Side-chain swaps in an antibody Fv against the UPF0102 protein DDW86_08000

The target is the UPF0102 protein DDW86_08000 from a Clostridiales bacterium: MNQRKGENRILSTYRRELGKWGEEQACQYLIRQGYRIVYRNYRCPFGEVDIIASGEDQLVFAEVKTRTSTAFGTPAQAVNRKKQSRYRKAALCFLQDRHWKNASCRFDILEVFVRPDSSFHIHHIPNAYGV

The starting binder is this Fv: VH: QVQLVESGGGLIQPGGSLRLSCAASGFTFSKSSMSWVRQAPGKGLEWVSVITRSGLTGYADSVKGRFTISRDNSKNTLYLQMNSLRAEDTAVYYCARDRWARGYFDYWGQGTLVTVSS VL: QSALTQPPSASGSPGQSVTISCTGTSSDFGGTDLVSWYQQHPGKAPKLMIYEVSKRPSGVPDRFSGSKSGNTASLTVSGLQAEDEADYYCSSPITTDLGVVFGGGTKLTVL

Predicted starting complex, target first:
């Protein structure tokens, strides 16, 4: 079958693959920082979390944002209450599934900036939503 | 210098309970994650349970709901409460210091034998 | 999640090299640098020989080395000595719990 180029299909495939790649780079970054990846792409009825990682003292619930621009928009700390509540509920679901009643938790954002030459860097925003 | 000494093993009937202890010395126990690993006679190693230094616990599916890991940092002692024991729980149970974030066990005790038999 | 597969046995003559493989699934094991190897003599507790693929703890001779390519990690024992005769296990924290998976073990015989 001749693949008729729908520009939307090509762009959608590119964005999907870039997102998967960005998540992988974020996991490798967390491992280099001394964390262990506990779960990826966790979903429950109340929300989802891209990466769940653990250090010896704290669980980290991380959102990954992959960007192709160096221009920074609104900082991640401007997250509204509804979005923050969804993350808390997803974290609670995960903790209940594991029977972890007293876990110390942190919510982080990992921004993966990709340059045209395929080089990248990660901007790690720890505690993006506070405690 | 690091020393881990397990105790509490023995012969028990199916459905019974045992509590294993692991006395730790030569390191700061409260700052370490700890695991139990077992080995059935003639078989390989099987991870059983972990307690992290912050108190998170994990269990192998084969023991969930029956076994409980705990620690008393004031006594430098790790515990494994084993309930509803089955024949397949027969094994040498090792206590190990768990470098949990990097996924390896750097020190092991000598083990204590648990035999579950009619 | 899947087990780690090791050959059940391996052998070599004194002075030779032997490589023991540890193979996992591509989704979890292929992406990790967290692989460890344990030596166990009969009636004894396991001893850590290699961690994080290729690192040796203090006191482990440099004739023990580790590597990993894709879904296969390897332990190489060079300059075999009689004392190297033991069971060897690989391990990696590739479960959805806080724990680890062990390979089935390899019995190394020095001929």
């Amino acid at each position: 079958m001749n693949q008729r180029k729908g520009e939307n299909r090509i762009l959608s495939t590119y964005r999907r693959e870039l997102g998967k790649w960005g998540e992988e780079q974020a996991c490798q970054y967390l491992i280099r920082q001394g964390y262990r990846i506990v779960y990826r792409n966790y979903r429950c009825p109340f929300g989802e979390v891209d990466i769940i990682a653990s250090g010896e003292d704290q669980l980290v619930f991380a959102e990954v944002k992959t960007r192709t621009s160096t221009a920074f928009g609104t900082p991640a700390q401007a997250v509204n209450r509804k979005k923050q509540s969804r993350y808390r509920k997803a974290a609670l679901c995960f903790l209940q599934d594991r029977h972890w009643k007293n876990a110390s938790c942190r919510f982080d954002i990992l921004e993966v900036f990709v340059r045209p030459d395929s080089s990248f860097h990660i901007h790690h925003i720890p505690n993006a939503y506070g405690v | 210098q690091v020393q881990l000494v397990e105790s509490g093993g023995g012969l028990i009937q199916p459905g019974g309970s045992l509590r294993l202890s692991c006395a730790a010395s030569g390191f700061t126990f409260s700052k370490s994650s700890m695991s139990w690993v077992r080995q059935a006679p003639g078989k390989g190693l099987e991870w059983v349970s972990v307690i992290t230094r912050s108190g998170l616990t994990g269990y192998a599916d084969s023991v969930k709901g029956r076994f409980t890991i705990s620690r008393d940092n004031s006594k430098n002692t790790l515990y494994l409460q084993m309930n509803s024991l089955r024949a397949e729980d027969t094994a040498v149970y090792y206590c190990a210091r768990d470098r949990w974030a990097r996924g390896y066990f750097d020190y092991w005790g000598q083990g204590t034998l648990v035999t579950v038999s009619s | 999640q899947s087990a780690l597969t090791q050959p059940p046995s391996a052998s070599g003559s004194p002075g030779q090299s032997v490589t023991i493989s540890c193979t996992g699934t591509s989704s979890d094991f292929g992406g990790t640098d967290l692989v460890s190897w344990y030596q166990q003599h009969p009636g004894k507790a396991p001893k850590l020989m290699i961690y994080e693929v290729s690192k040796r703890p203090s006191g482990v001779p440099d004739r023990f080395s580790g590597s990993k390519s894709g879904n296969t990690a390897s332990l190489t024992v060079s300059g075999l000595q009689a004392e190297d005769e033991a069971d060897y296990y690989c391990s990696s924290p590739i479960t959805t719990d806080l724990g680890v998976v062990f390979g089935g073990g390899t019995k190394l015989t020095v001929l």

The site centres on a target strand running from Arg36 to Arg40 and the neighbouring acidic loop carrying Glu56 and Asp57, with target Ile31, Leu59 and Trp100 around the edges. At the start, CDR-H2 faces the acidic loop, while CDR-H3 and CDR-L3 hydrogen-bond through their backbones to target Arg36. Numbering is sequential along each chain. All structures and binding effects here are computed, not measured in a lab.

Step 1. With heavy-chain Ser54Arg + Leu56Asn, the complex is likely looser than with the starting design, which remains the current lead. The original serine hydrogen-bonds to the backbone of target Glu56 and rests against Asp57, while the leucine lies on target Leu59 and Trp100. The variant has no reliable modelled pose, so its contacts are unknown. Crowding by arginine or the loss of a hydrophobic side chain could be responsible, but the two swaps can't be separated.

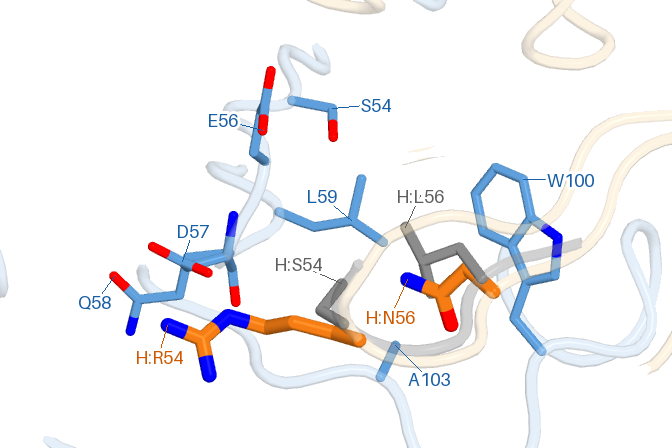
Heavy-chain Ser54Arg + Leu56Asn, overlaid on the earlier pose near target Glu56, Asp57, Leu59 and Trp100, with old side chains gray, new ones orange and target residues blue. In every panel, a dashed line is a polar contact in that particular model; the text counts only contacts that most of the models share.

Step 2. Heavy-chain Ala101Gln, in CDR-H3, shifts predicted binding favorably and is carried forward. Alanine only grazes the target. Glutamine hydrogen-bonds to the backbone of target Ser54 and Gly55 and leans on Gly55 and Glu56. A longer side chain ending in an amide seems well suited to reaching this backbone, enough to outweigh the lost contact between light-chain Pro93 and target Arg36.

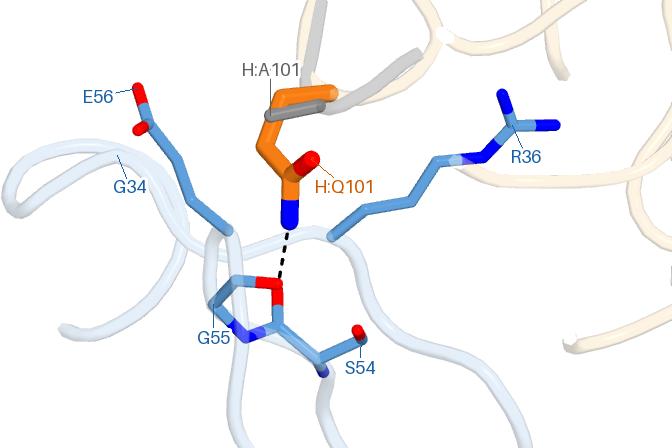
Heavy-chain Ala101Gln beside target Ser54, Gly55 and Glu56.

Step 3. Following light-chain Thr96Tyr, in CDR-L3, predicted binding is enhanced, and the swap joins the current lead. Threonine just brushes target Val38. Tyrosine lies against target Ile37 and Arg40, hydrogen-bonds to Arg40, and pairs its backbone with that of Ile37. The gain plausibly comes from offering a flat ring and a polar tip to a surface that is partly greasy and partly charged.

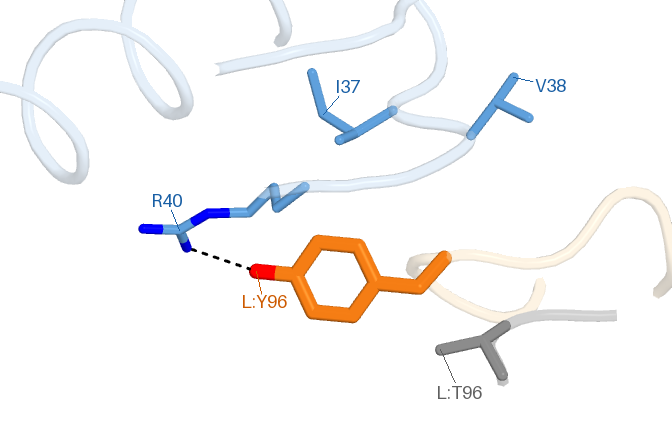
Light-chain Thr96Tyr with target Ile37, Val38 and Arg40.

Step 4. Introducing heavy-chain Ser54Asn + light-chain Leu98Met is expected to raise binding, and both go into the current lead. At this point the serine only rests on target Asp57, whereas asparagine adds contact with target Glu56 and a hydrogen bond to target Ser54. Methionine does what leucine did, covering target Val38 and Trp100 and bonding to Arg36 through its backbone. Heavy-chain Arg53 also regains the packing on target Glu56 that it lost in step 3. The visible change is mostly around the asparagine, but neither swap is tested alone, so the credit belongs to the pair.

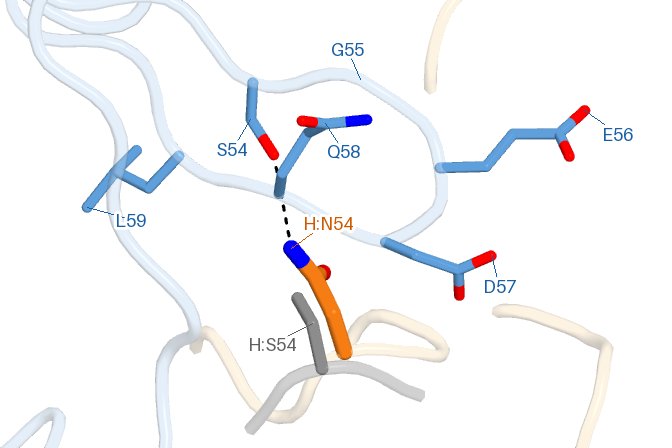
Heavy-chain Ser54Asn among target Ser54, Glu56 and Asp57.

Step 5. The complex bearing heavy-chain Leu56Tyr is likely far looser than with the current lead, so leucine stays. Leucine sits on target Trp100, and tyrosine spreads over Leu59 and Ala103 as well. Meanwhile, heavy-chain Asn54 loses its hold on target Ser54 and Asp57, heavy-chain Arg53 stops packing on target Glu56, and light-chain Asp28 ends up near the like-charged target Glu24. The ring may gain its extra surface by pushing CDR-H2 out of position.

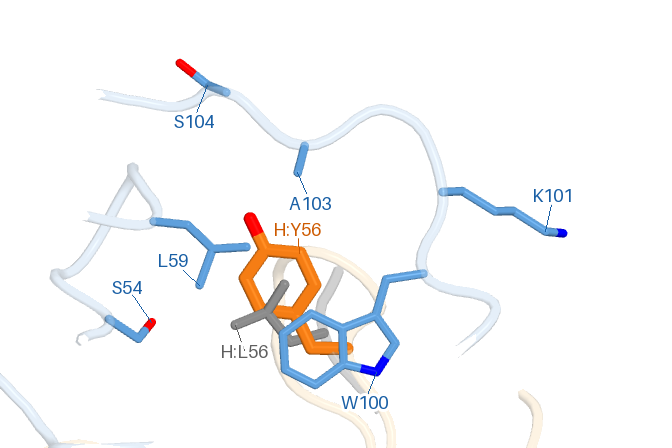
Heavy-chain Leu56Tyr against target Leu59, Trp100 and Ala103.

Step 6. Heavy-chain Gly55Asn, placed in the current lead, leaves predicted binding about where it was and is not kept. Glycine hardly reaches target Trp100, and asparagine makes no lasting contact. This CDR-H2 position appears to lie outside the working interface, where an amide has nothing to bond to.

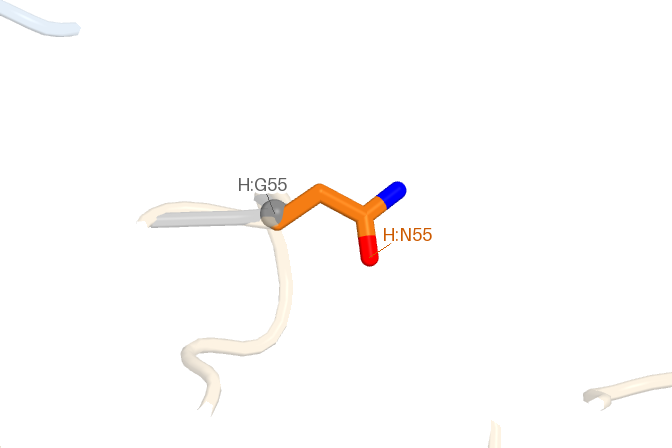
Heavy-chain Gly55Asn, with no target residue near enough to draw.

Step 7. After light-chain Asp97Gly, predicted binding is reduced, and the current lead stands. The backbone hydrogen bond to target Arg36 survives, and glycine adds backbone pairing with target Ile37. Farther away, heavy-chain Arg53, Asn54 and Thr57 lose contacts with target Glu56, Asp57 and Trp100, respectively. The local contacts don't explain the drop, though the aspartate side chain may help shape CDR-L3.

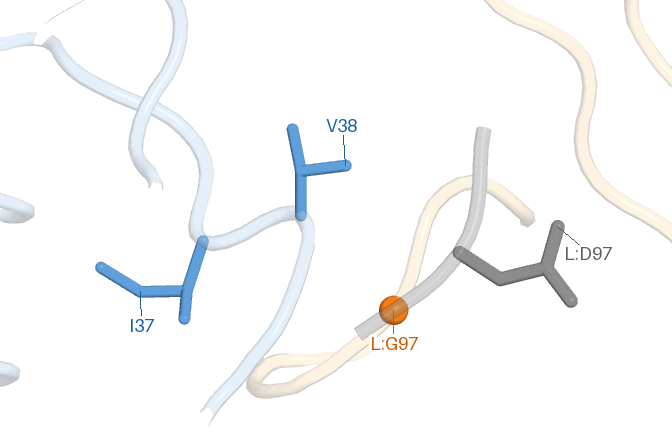
Light-chain Asp97Gly near target Ile37 and Val38.

Step 8. Introducing heavy-chain Arg53Lys is predicted to lower binding, so arginine is retained. Arginine lies along target Glu56 and forms salt bridges with Glu56 and Asp57. Lysine keeps only the bridge to Glu56, and the adjacent heavy-chain Asn54 lets go of target Ser54 and Asp57. The charge is the same, so shape probably matters: a broad guanidinium group can span neighbouring carboxylates more easily than a single amine.

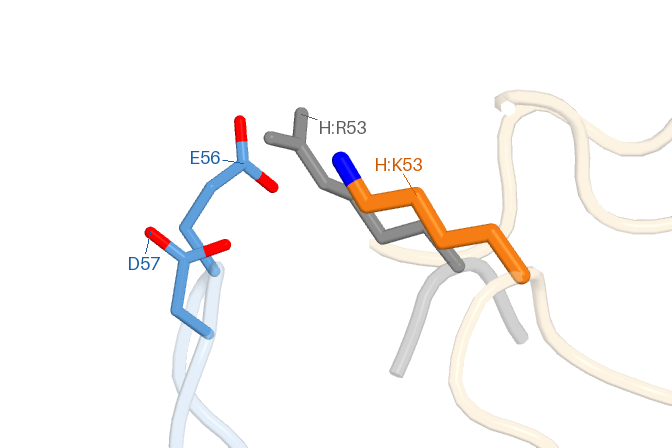
Heavy-chain Arg53Lys facing target Glu56 and Asp57.

Step 9. With light-chain Asp97Ser, the complex is likely looser than with the current lead, and the swap is dropped. Serine preserves the backbone bond to target Arg36, but heavy-chain Arg53, Asn54 and Trp100 lose contacts with target Glu56, Ser54 and Val38, respectively. Since serine and glycine both fall short, flexibility alone is an unlikely explanation. Aspartate may support the loop or complement the arginine-bearing target strand, although its side chain shows no direct contact.

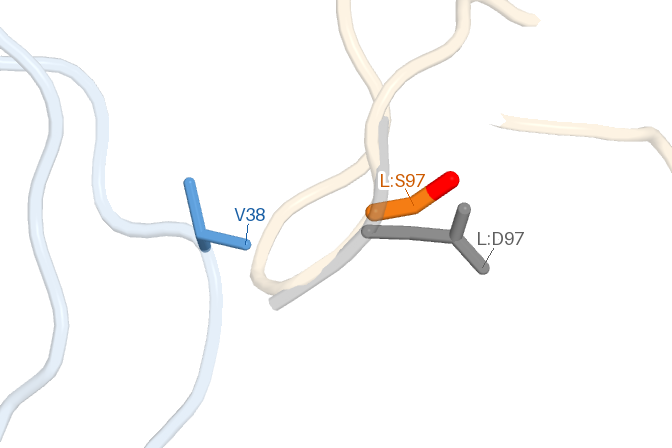
Light-chain Asp97Ser next to target Val38.

Step 10. Heavy-chain Gly55Asn + light-chain Gly99Glu shifts predicted binding unfavorably, and neither is kept. The heavy-chain position still only skims target Trp100. Glutamate keeps glycine's backbone bond to target Arg36 but forms no salt bridge with it. Because Gly55Asn alone is about neutral in step 6, Gly99Glu is the likelier cause. The contacts give no clear reason, but this part of CDR-L3 may have little room for a side chain.

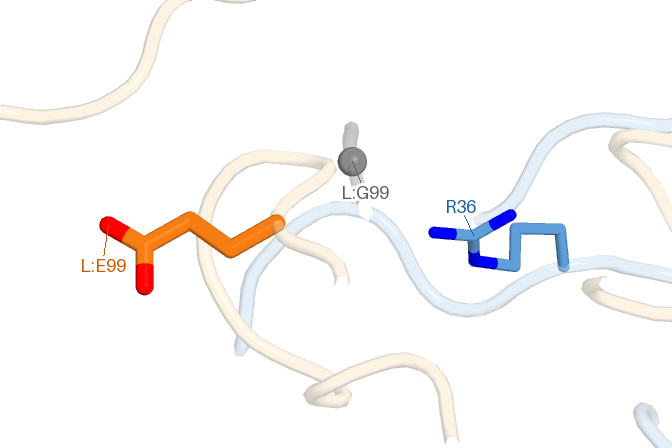
Light-chain Gly99Glu beside target Arg36.

Step 11. Following light-chain Tyr96Trp, predicted binding is sharply reduced, so tyrosine stays. Tryptophan keeps contact with target Ile37 and reaches Ile31, but gives up the packing and hydrogen bond with Arg40. Heavy-chain Asn54 and Thr57 lose contacts too. Extra hydrophobic surface apparently can't make up for leaving the arginine.

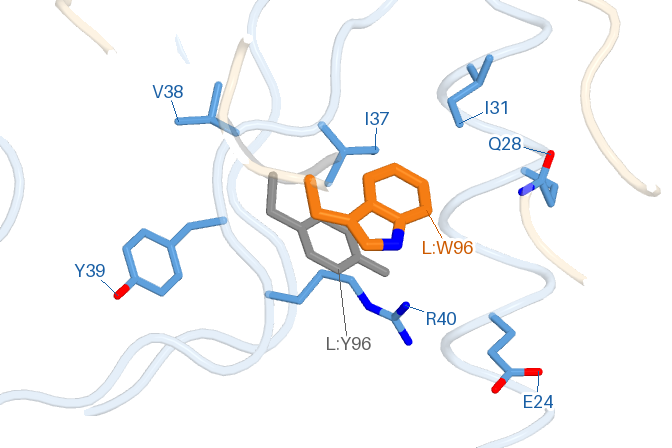
Light-chain Tyr96Trp with target Ile31, Ile37 and Arg40.

Step 12. Introducing heavy-chain Trp100Arg, in CDR-H3, is expected to lower binding greatly, and the current lead is unchanged. The tryptophan packs against target Arg36, Val38 and Ser54. Arginine retains the backbone bond to Arg36 and gains a hydrogen bond to target Ser54, but loses that packing and puts its positive charge close to Arg36. Lost aromatic coverage and charge repulsion probably both contribute.

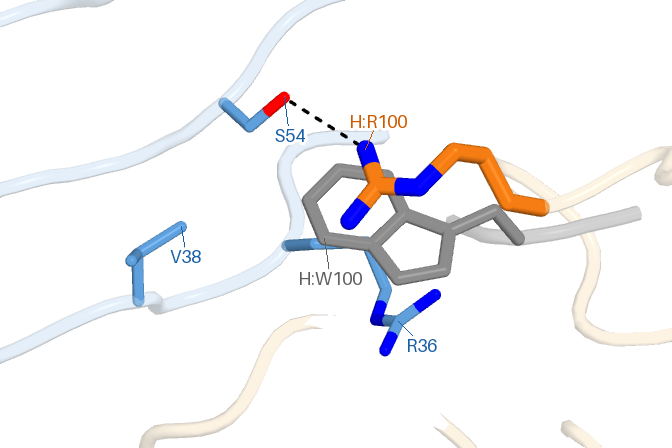
Heavy-chain Trp100Arg near target Arg36, Val38 and Ser54.

Step 13. The complex bearing light-chain Tyr96His is likely much looser than with the current lead, which stays in place. Histidine still touches and hydrogen-bonds to target Arg40, but the smaller ring no longer covers Ile37. Heavy-chain Arg53 and Asn54 also lose contacts around the acidic loop. Taken with step 11, this suggests that the position needs to engage Ile37 and Arg40 together.

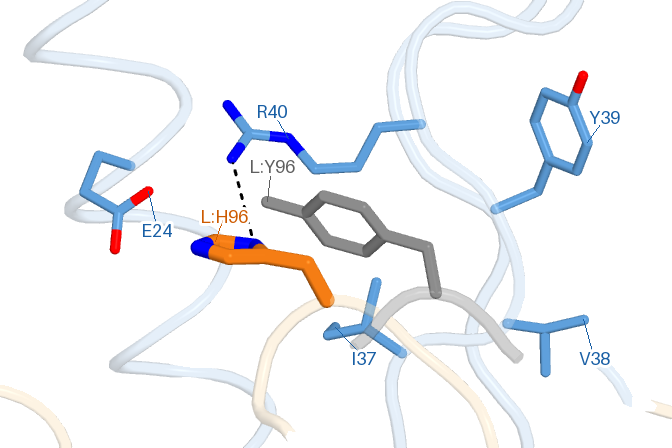
Light-chain Tyr96His with target Ile37 and Arg40.

Step 14. Light-chain Tyr96Thr, which restores the starting residue, shifts predicted binding very unfavorably and is not kept. Threonine touches target Arg40 without hydrogen-bonding to it and misses Ile37. The whole pose moves, and heavy-chain Asn54 trades its contacts with target Ser54 and Asp57 for others. This agrees with step 3 and suggests that tyrosine helps set how the Fv sits.

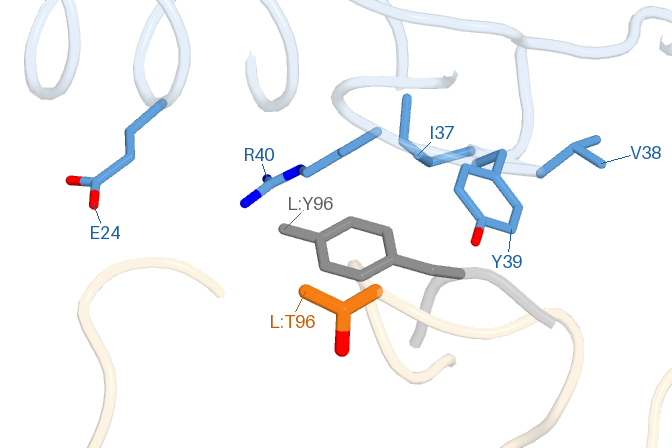
Light-chain Tyr96Thr near target Ile37, Val38 and Arg40.

The best design overall comes from step 4 and carries heavy-chain Ser54Asn + Ala101Gln and light-chain Thr96Tyr + Leu98Met. It is predicted to bind far better than the start, with a confidently modelled interface.

Its sequence is: VH: QVQLVESGGGLIQPGGSLRLSCAASGFTFSKSSMSWVRQAPGKGLEWVSVITRNGLTGYADSVKGRFTISRDNSKNTLYLQMNSLRAEDTAVYYCARDRWQRGYFDYWGQGTLVTVSS VL: QSALTQPPSASGSPGQSVTISCTGTSSDFGGTDLVSWYQQHPGKAPKLMIYEVSKRPSGVPDRFSGSKSGNTASLTVSGLQAEDEADYYCSSPITYDMGVVFGGGTKLTVL

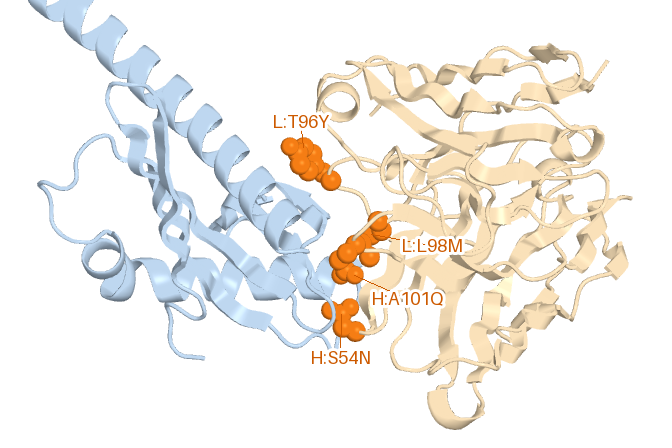
The final complex, with the target pale blue, the binder pale orange and the side chains that differ from the start shown as orange spheres.

So what does this target want? Along its strand, the predictions favor tyrosine at light-chain 96 to span target Ile37 and Arg40, and tryptophan at heavy-chain 100 to cover target Arg36 and Val38. Light-chain 97 to 99 hold target Arg36 through their backbones. They do best here as aspartate, methionine and glycine, although methionine's advantage over leucine is not isolated.

Around the acidic loop, the predictions favor arginine at heavy-chain 53 for target Glu56 and Asp57, and glutamine at heavy-chain 101 for the backbone of target Ser54 and Gly55. Asparagine at heavy-chain 54 fits well as part of its pair, and leucine at heavy-chain 56 suits target Trp100.

They argue against a bulky ring at heavy-chain 56, a positive charge at heavy-chain 100, lysine at heavy-chain 53, trimming light-chain Asp97 and, probably, glutamate at light-chain 99. Above all, they disfavor swaps that add local contact while loosening the hold on target Ile37, Arg40 or the acidic loop.